# Side-chain swaps in a minibinder against an Erysipelotrichaceae phosphoesterase

The target is a phosphoesterase from Erysipelotrichaceae, or possibly one domain of it.

Target sequence: MRELLIVAVSDNHGARRPVQWLQETYQNADYFLHLGDSEGPMRWLNGYACVRGNNDYDPAYPEHRVLKIGEHRVLLTHGHRELYRGGMEGLIYQAGKEQCDIVFYGHTHIYSCVHEKNIWLLNPGSIRRNRDGSNPSYMLVRLNGPDVSVSHMEVSCRTKRNFA

Starting binder: MEKVTLEQLIEKAKTKEQKEVIAQALKRPKFATKFLQRNFINLKLQNPDGSIEDFLDFLATDDFREEFFELTANVAALDAAAQ

A model of the two together, with the target as the first chain:
Amino acid sequence: MRELLIVAVSDNHGARRPVQWLQETYQNADYFLHLGDSEGPMRWLNGYACVRGNNDYDPAYPEHRVLKIGEHRVLLTHGHRELYRGGMEGLIYQAGKEQCDIVFYGHTHIYSCVHEKNIWLLNPGSIRRNRDGSNPSYMLVRLNGPDVSVSHMEVSCRTKRNFA
Amino acid sequence: MEKVTLEQLIEKAKTKEQKEVIAQALKRPKFATKFLQRNFINLKLQNPDGSIEDFLDFLATDDFREEFFELTANVAALDAAAQ
Repeated sequence: MRELLIVAVSDNHGARRPVQWLQETYQNADYFLHLGDSEGPMRWLNGYACVRGNNDYDPAYPEHRVLKIGEHRVLLTHGHRELYRGGMEGLIYQAGKEQCDIVFYGHTHIYSCVHEKNIWLLNPGSIRRNRDGSNPSYMLVRLNGPDVSVSHMEVSCRTKRNFA
Repeated sequence: MEKVTLEQLIEKAKTKEQKEVIAQALKRPKFATKFLQRNFINLKLQNPDGSIEDFLDFLATDDFREEFFELTANVAALDAAAQ
């Protein structure tokens, strides 16, 4: 069974260069996911499966997506509605409705990796600016059959300067 | 998952713009195959009945060609710098 590589990014708030940079860098990744608040036209995200954030108004962005990736059902949502309703339990509820075992979300600008009630709840943080003062971030997820491995990736100061 | 190949695109391409995208893809076929596959998956998520011909029409748009040509040029520059 072959390993699948997922690159997840979110909340670039008008910064086009970081989303291009990830596809240049991870040329062999199987999936690229964007969890919302691009604030740019959907064409910036060609090659990404993407969802609408609360600051996006391009009507082409879907509100959520469910993907089958390997053995997993994966929910993509920006999370602003679910989090408002009940925090992590709001996301768990939506995952249950969609029979998903992995949720990718954004919105908070805080990197998070939680495994609760047999559901992975994964937030890559913001590749532009995280609210907790940590470096801009994204996430790598490797799927090996039922196994999920998550890597927290930070953007170096040198690479970050190239995004401006 | 439904796959698309460069061979299928070559076979079905008709317009100048479609052929230009394919010519660009052939400069870096390994990268382009992955990138085009991800875009085809997205097309099928939005339009499950979409055909290879519908995908070629999408690839031929000015917006896609501009993005793809920029991306492939950036990849080429990164590959050259790594040598």

Every structure and binding outcome described here is a computational prediction, not a measurement.

## Step 1: leucine in place of Phe31

Relative to the starting design, this variant probably binds far worse. Phe31, in the binder's third helix, rests against the target's Gln27. With leucine, the complex cannot be modelled reliably. The broad aromatic face may provide support that a smaller, branched side chain cannot. The starting design remains the current lead.

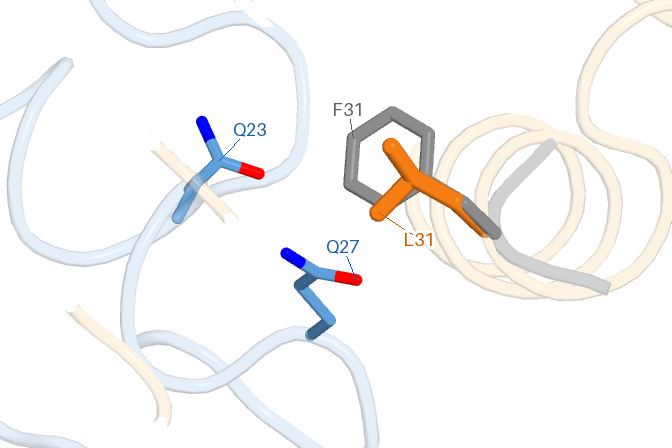
Leucine in place of Phe31, laid onto the earlier pose near the target's Gln23 and Gln27, with the old side chain gray, the new one orange and target residues blue. Only one of the repeated predictions is pictured each time, with dashes for its possible hydrogen bonds; a bond that most other predictions lack is treated as absent in the text.

## Step 2: glutamate in place of Gln46, glutamine in place of Glu67

This variant's affinity is estimated to be higher than the current lead's. In the third helix, Gln46 only brushes the target, whereas Glu46 forms a salt bridge with its Arg65. In the fifth helix, position 67 trades a salt bridge with the target's Arg16 for packing and hydrogen bonding with the target's Asn46. The binder's Glu70 also loses its bridge to Arg16, while its Arg38 gains contact with the target's Asp30. Neither swap can be credited alone, and both carry forward.

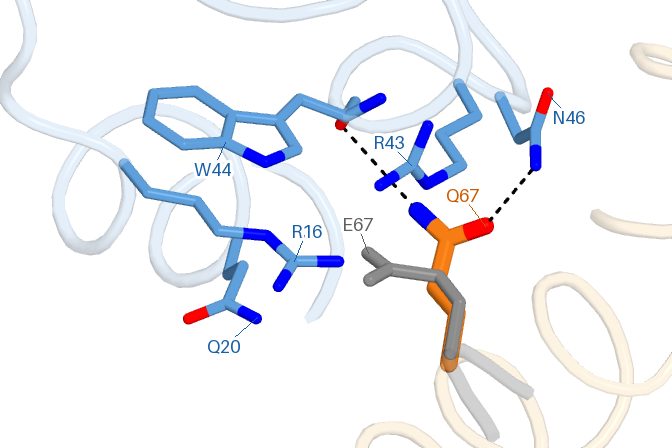
Glutamine in place of Glu67, with the target's Arg16, Gln20, Arg43, Trp44 and Asn46.

## Step 3: asparagine in place of Gln67

The predicted interaction is essentially unaffected. The shorter amide keeps the hydrogen bond to the target's Asn46 and adds bonds to Arg16 and the Arg43 backbone, but no longer packs against Asn46. These changes may cancel out. Gln67 stays.

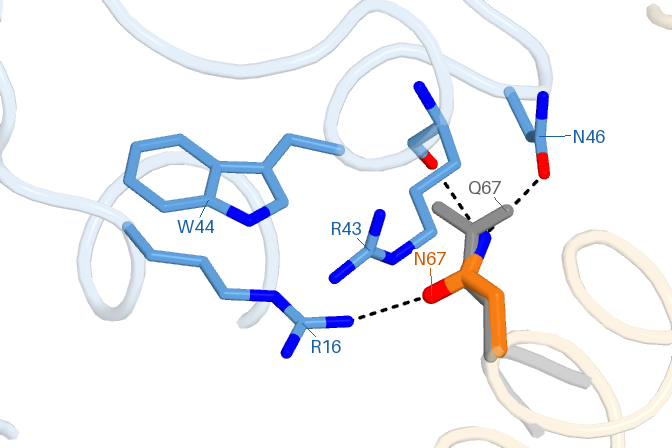
Asparagine in place of Gln67, with the target's Arg16, Arg43, Trp44 and Asn46.

## Step 4: glycine in place of Asn42, histidine in place of Gln67

Compared with the current lead, this pair probably binds far worse. Asn42, in the third helix, hydrogen-bonds to the backbone of the target's Tyr48. Glycine makes no lasting contact and may also loosen the helix. His67 gives up glutamine's bond to the target's Asn46 and only grazes the surface, while the binder's Phe35 and Arg38 lose hold of the target's Gln23. Either swap could be responsible, and both are dropped.

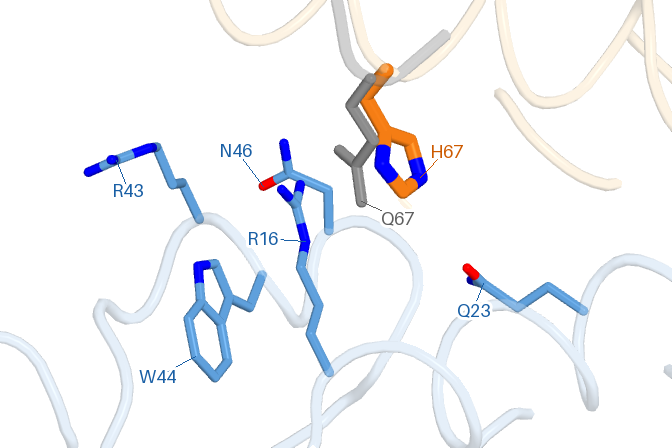
Histidine in place of Gln67, with the target's Arg16, Gln23, Arg43, Trp44 and Asn46.

## Step 5: proline in place of Asn42, arginine in place of Asn74

Affinity is estimated to fall far below the current lead's. Proline cannot make the hydrogen bond to the target's Tyr48 and tends to distort helices. In the fifth helix, Arg74 turns asparagine's hydrogen bond with the target's Glu24 into a salt bridge, but brings positive charge near the target's Arg17. The binder's Arg38 again loses its bond to Gln23. The shared result with step 4 suggests that Asn42 matters, though neither step isolates it. The lead is unchanged.

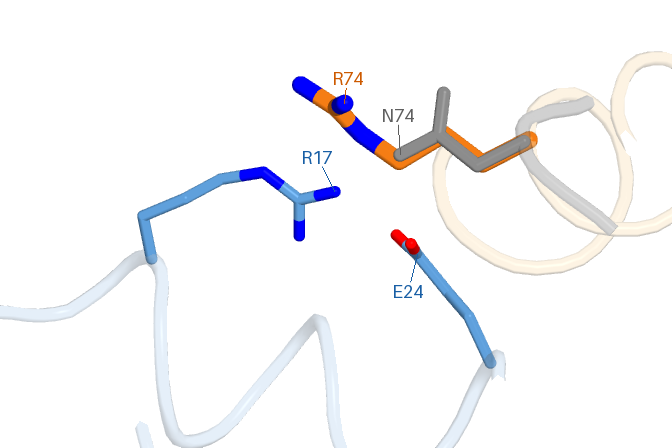
Arginine in place of Asn74, with the target's Arg17 and Glu24.

## Step 6: aspartate in place of Gln67

The modelled interaction benefits. Where glutamine engages the target's Asn46, aspartate forms salt bridges with both Arg16 and Arg43. The binder's Phe35 also gains contact with the target's Gly47. Since the similarly sized asparagine brings no gain, charge is the likely reason. The starting glutamate bridges only to Arg16, so length may matter too. This variant becomes the current lead.

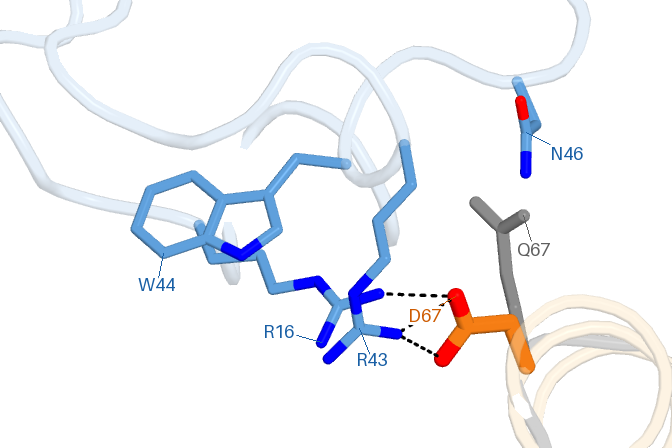
Aspartate in place of Gln67, with the target's Arg16, Arg43, Trp44 and Asn46.

## Step 7: methionine in place of Ile22, tyrosine in place of Phe35

This variant probably binds about as well as the current lead. Position 22, in the second helix, has no persistent target contact with either side chain. Tyr35, in the third helix, lies against the target's Gln23, Asn46 and Gly47 just as phenylalanine does, and its hydroxyl adds no hydrogen bond. The binder's Phe64 loses contact with Asn46. Neither swap is kept.

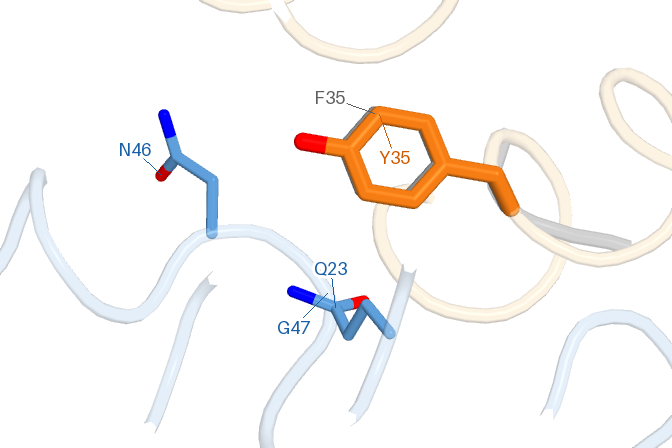
Tyrosine in place of Phe35, with the target's Gln23, Asn46 and Gly47.

## Step 8: glutamate in place of Lys12, arginine in place of Asn74

The estimated affinity is lower than the current lead's. Position 12, in the first helix, stays clear of the target, so any effect of reversing its charge is presumably indirect. Arg74 sits against the target's Glu24 and near Arg17, but this time forms no salt bridge to replace asparagine's hydrogen bond. That may contribute, although the swaps cannot be separated. Both are dropped.

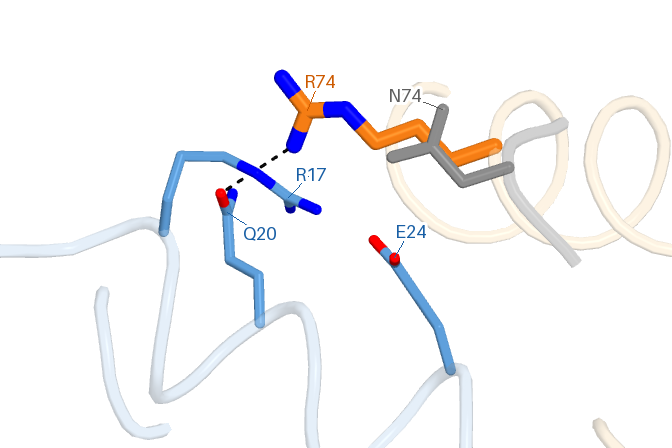
Arginine in place of Asn74, with the target's Arg17, Gln20 and Glu24.

## Step 9: valine in place of Arg28, arginine in place of Asn74, asparagine in place of Asp79

The interaction is predicted to benefit. Arg74 now forms the salt bridge with the target's Glu24, while still lying near Arg17. Further along the fifth helix, Asn79 keeps aspartate's hydrogen bond to the target's Gln27 without the negative charge. The binder's position 28, in a loop, has no lasting target contact before or after. Because Arg74 also appears in variants that fare worse, the gain can only be assigned to the combination. All three swaps enter the current lead.

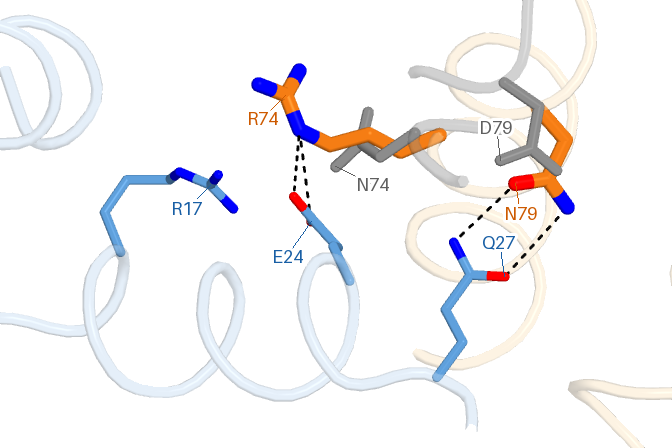
Arginine in place of Asn74 and asparagine in place of Asp79, with the target's Arg17, Glu24 and Gln27.

## Step 10: aspartate in place of Glu70

Relative to the current lead, this variant probably binds much the same. Both acids, in the fifth helix, only skim the target's Gln20, so shortening the side chain seems to sacrifice little. Glu70 stays.

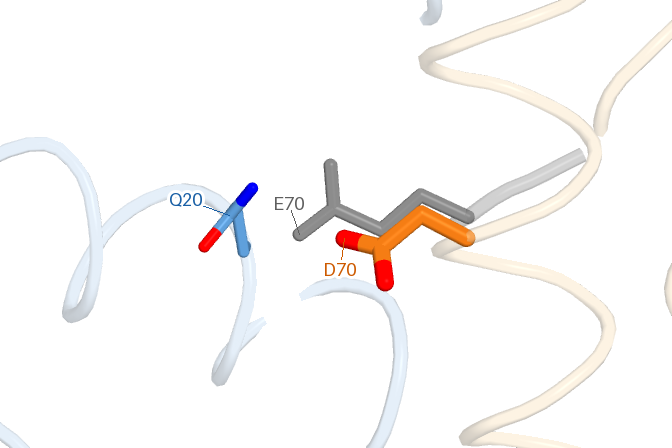
Aspartate in place of Glu70, with the target's Gln20.

## Step 11: glutamine in place of Arg74, glutamate in place of Asn79

Affinity is estimated to be far lower than the current lead's. No dependable binding pose emerges, so the new contacts are unknown. Glutamine cannot keep the salt bridge with the target's Glu24, and glutamate puts a longer, charged side chain where Asn79 bonds to the target's Gln27. Making this end of the helix more negative near Glu24 may be unfavorable. Neither swap is kept.

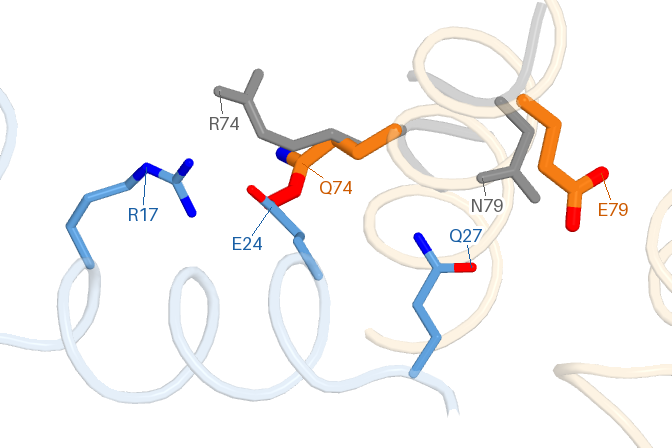
Glutamine in place of Arg74 and glutamate in place of Asn79, with the target's Arg17, Glu24 and Gln27.

## Step 12: alanine in place of Leu71

The computed interaction suffers greatly. Leu71, in the fifth helix, makes only glancing contact with the target's Glu24, too little to explain the result directly. With alanine, however, the binder's Lys34, Phe35 and Asn79 lose contacts with the target's Asn28, Gly47 and Gln27, respectively. Leucine's bulk may help hold the binding helices in position. Leu71 stays.

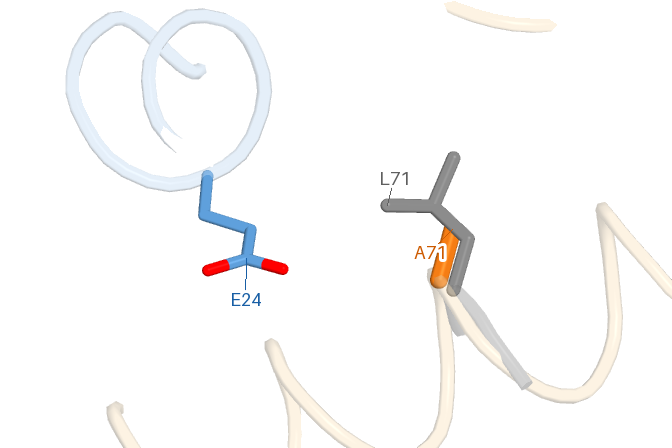
Alanine in place of Leu71, with the target's Glu24.

## Step 13: alanine in place of Arg38

This variant probably binds far worse than the current lead. From the third helix, Arg38 hydrogen-bonds to the target's Gln23 and the backbones of Ala29 and Gly47, and packs against Asp30, Tyr31, Phe32 and Gly47. Alanine retains only the Gly47 contact. The binder's Glu46 loses its bridge to Arg65, Phe35 and Leu45 lose packing, and new contacts from Asn42, Leu71 and Val75 apparently do not compensate. Arginine's reach and hydrogen-bond donors seem to anchor the interface, and Arg38 stays.

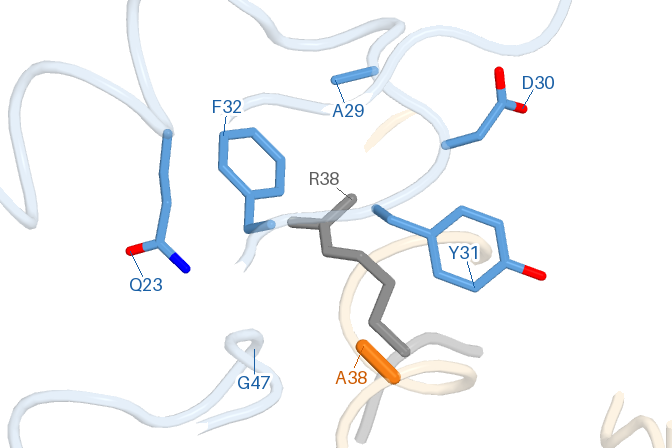
Alanine in place of Arg38, with the target's Gln23, Ala29, Asp30, Tyr31, Phe32 and Gly47.

## Step 14: tyrosine in place of Phe35, glycine in place of Ala73

The estimated affinity is close to the current lead's. Tyrosine again reproduces phenylalanine's packing against the target's Gln23, Asn46 and Gly47, suggesting that either ring serves. Position 73, in the fifth helix, does not engage the target as alanine or glycine. The lead is unchanged.

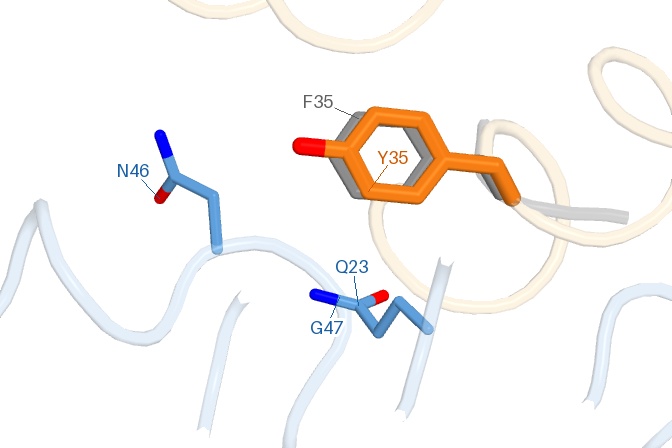
Tyrosine in place of Phe35, with the target's Gln23, Asn46 and Gly47.

## Step 15: asparagine in place of Asp67

The predicted interaction suffers. Salt bridges with the target's Arg16 and Arg43 give way to hydrogen bonds with Arg16 and Asn46. The binder's Glu70 and Leu71 pick up contacts with the target's Gln20 and Gln23, evidently without making up the loss. This swap removes the charge while nearly preserving shape, which supports the reading of step 6. Asp67 stays.

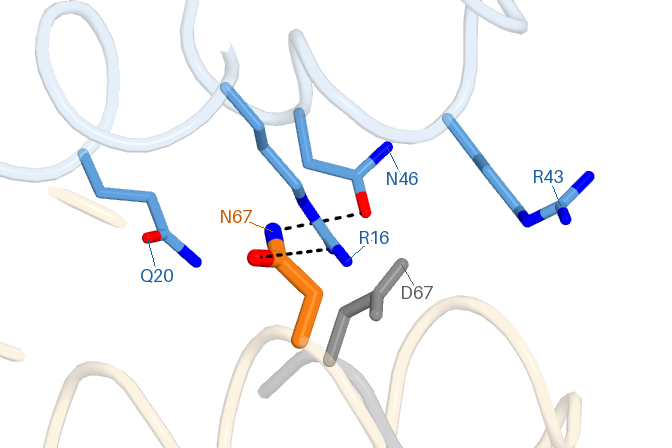
Asparagine in place of Asp67, with the target's Arg16, Gln20, Arg43 and Asn46.

## The final design

The best design is the one from step 9, carrying Val28, Glu46, Asp67, Arg74 and Asn79. It is predicted to bind far better than the starting design, and its interface is modelled with confidence.

Final binder: MEKVTLEQLIEKAKTKEQKEVIAQALKVPKFATKFLQRNFINLKLENPDGSIEDFLDFLATDDFREDFFELTARVAALNAAAQ

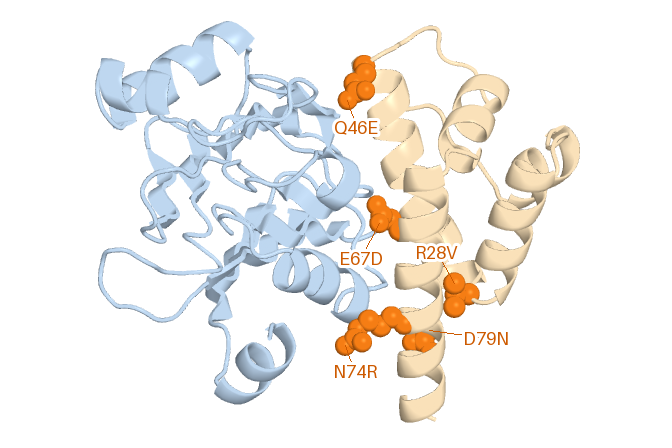
The final complex, with the target pale blue, the binder pale orange and side chains that differ from the start as orange spheres.

## What the predictions favor for this target

On the binder's third helix, the predictions favor arginine at 38, reaching the target's Gln23 and backbone, and phenylalanine at 31, against Gln27. Position 35 accepts phenylalanine or tyrosine. Asparagine at 42, bonded to the target's Tyr48 backbone, and glutamate at 46, paired with its Arg65, also look favorable, though neither is tested alone.

On the fifth helix, they favor a short acid at 67, facing the target's Arg16 and Arg43, and leucine's bulk at 71. Arginine at 74, by the target's Glu24, and asparagine at 79, by its Gln27, are favored only as a set with the binder's Val28. Position 70 takes either acid.

The predictions argue against shrinking the binder's Phe31, Arg38 or Leu71, or neutralizing Asp67. With less certainty about the individual swaps, they also disfavor glycine or proline at 42, histidine at 67, and glutamine at 74 combined with glutamate at 79.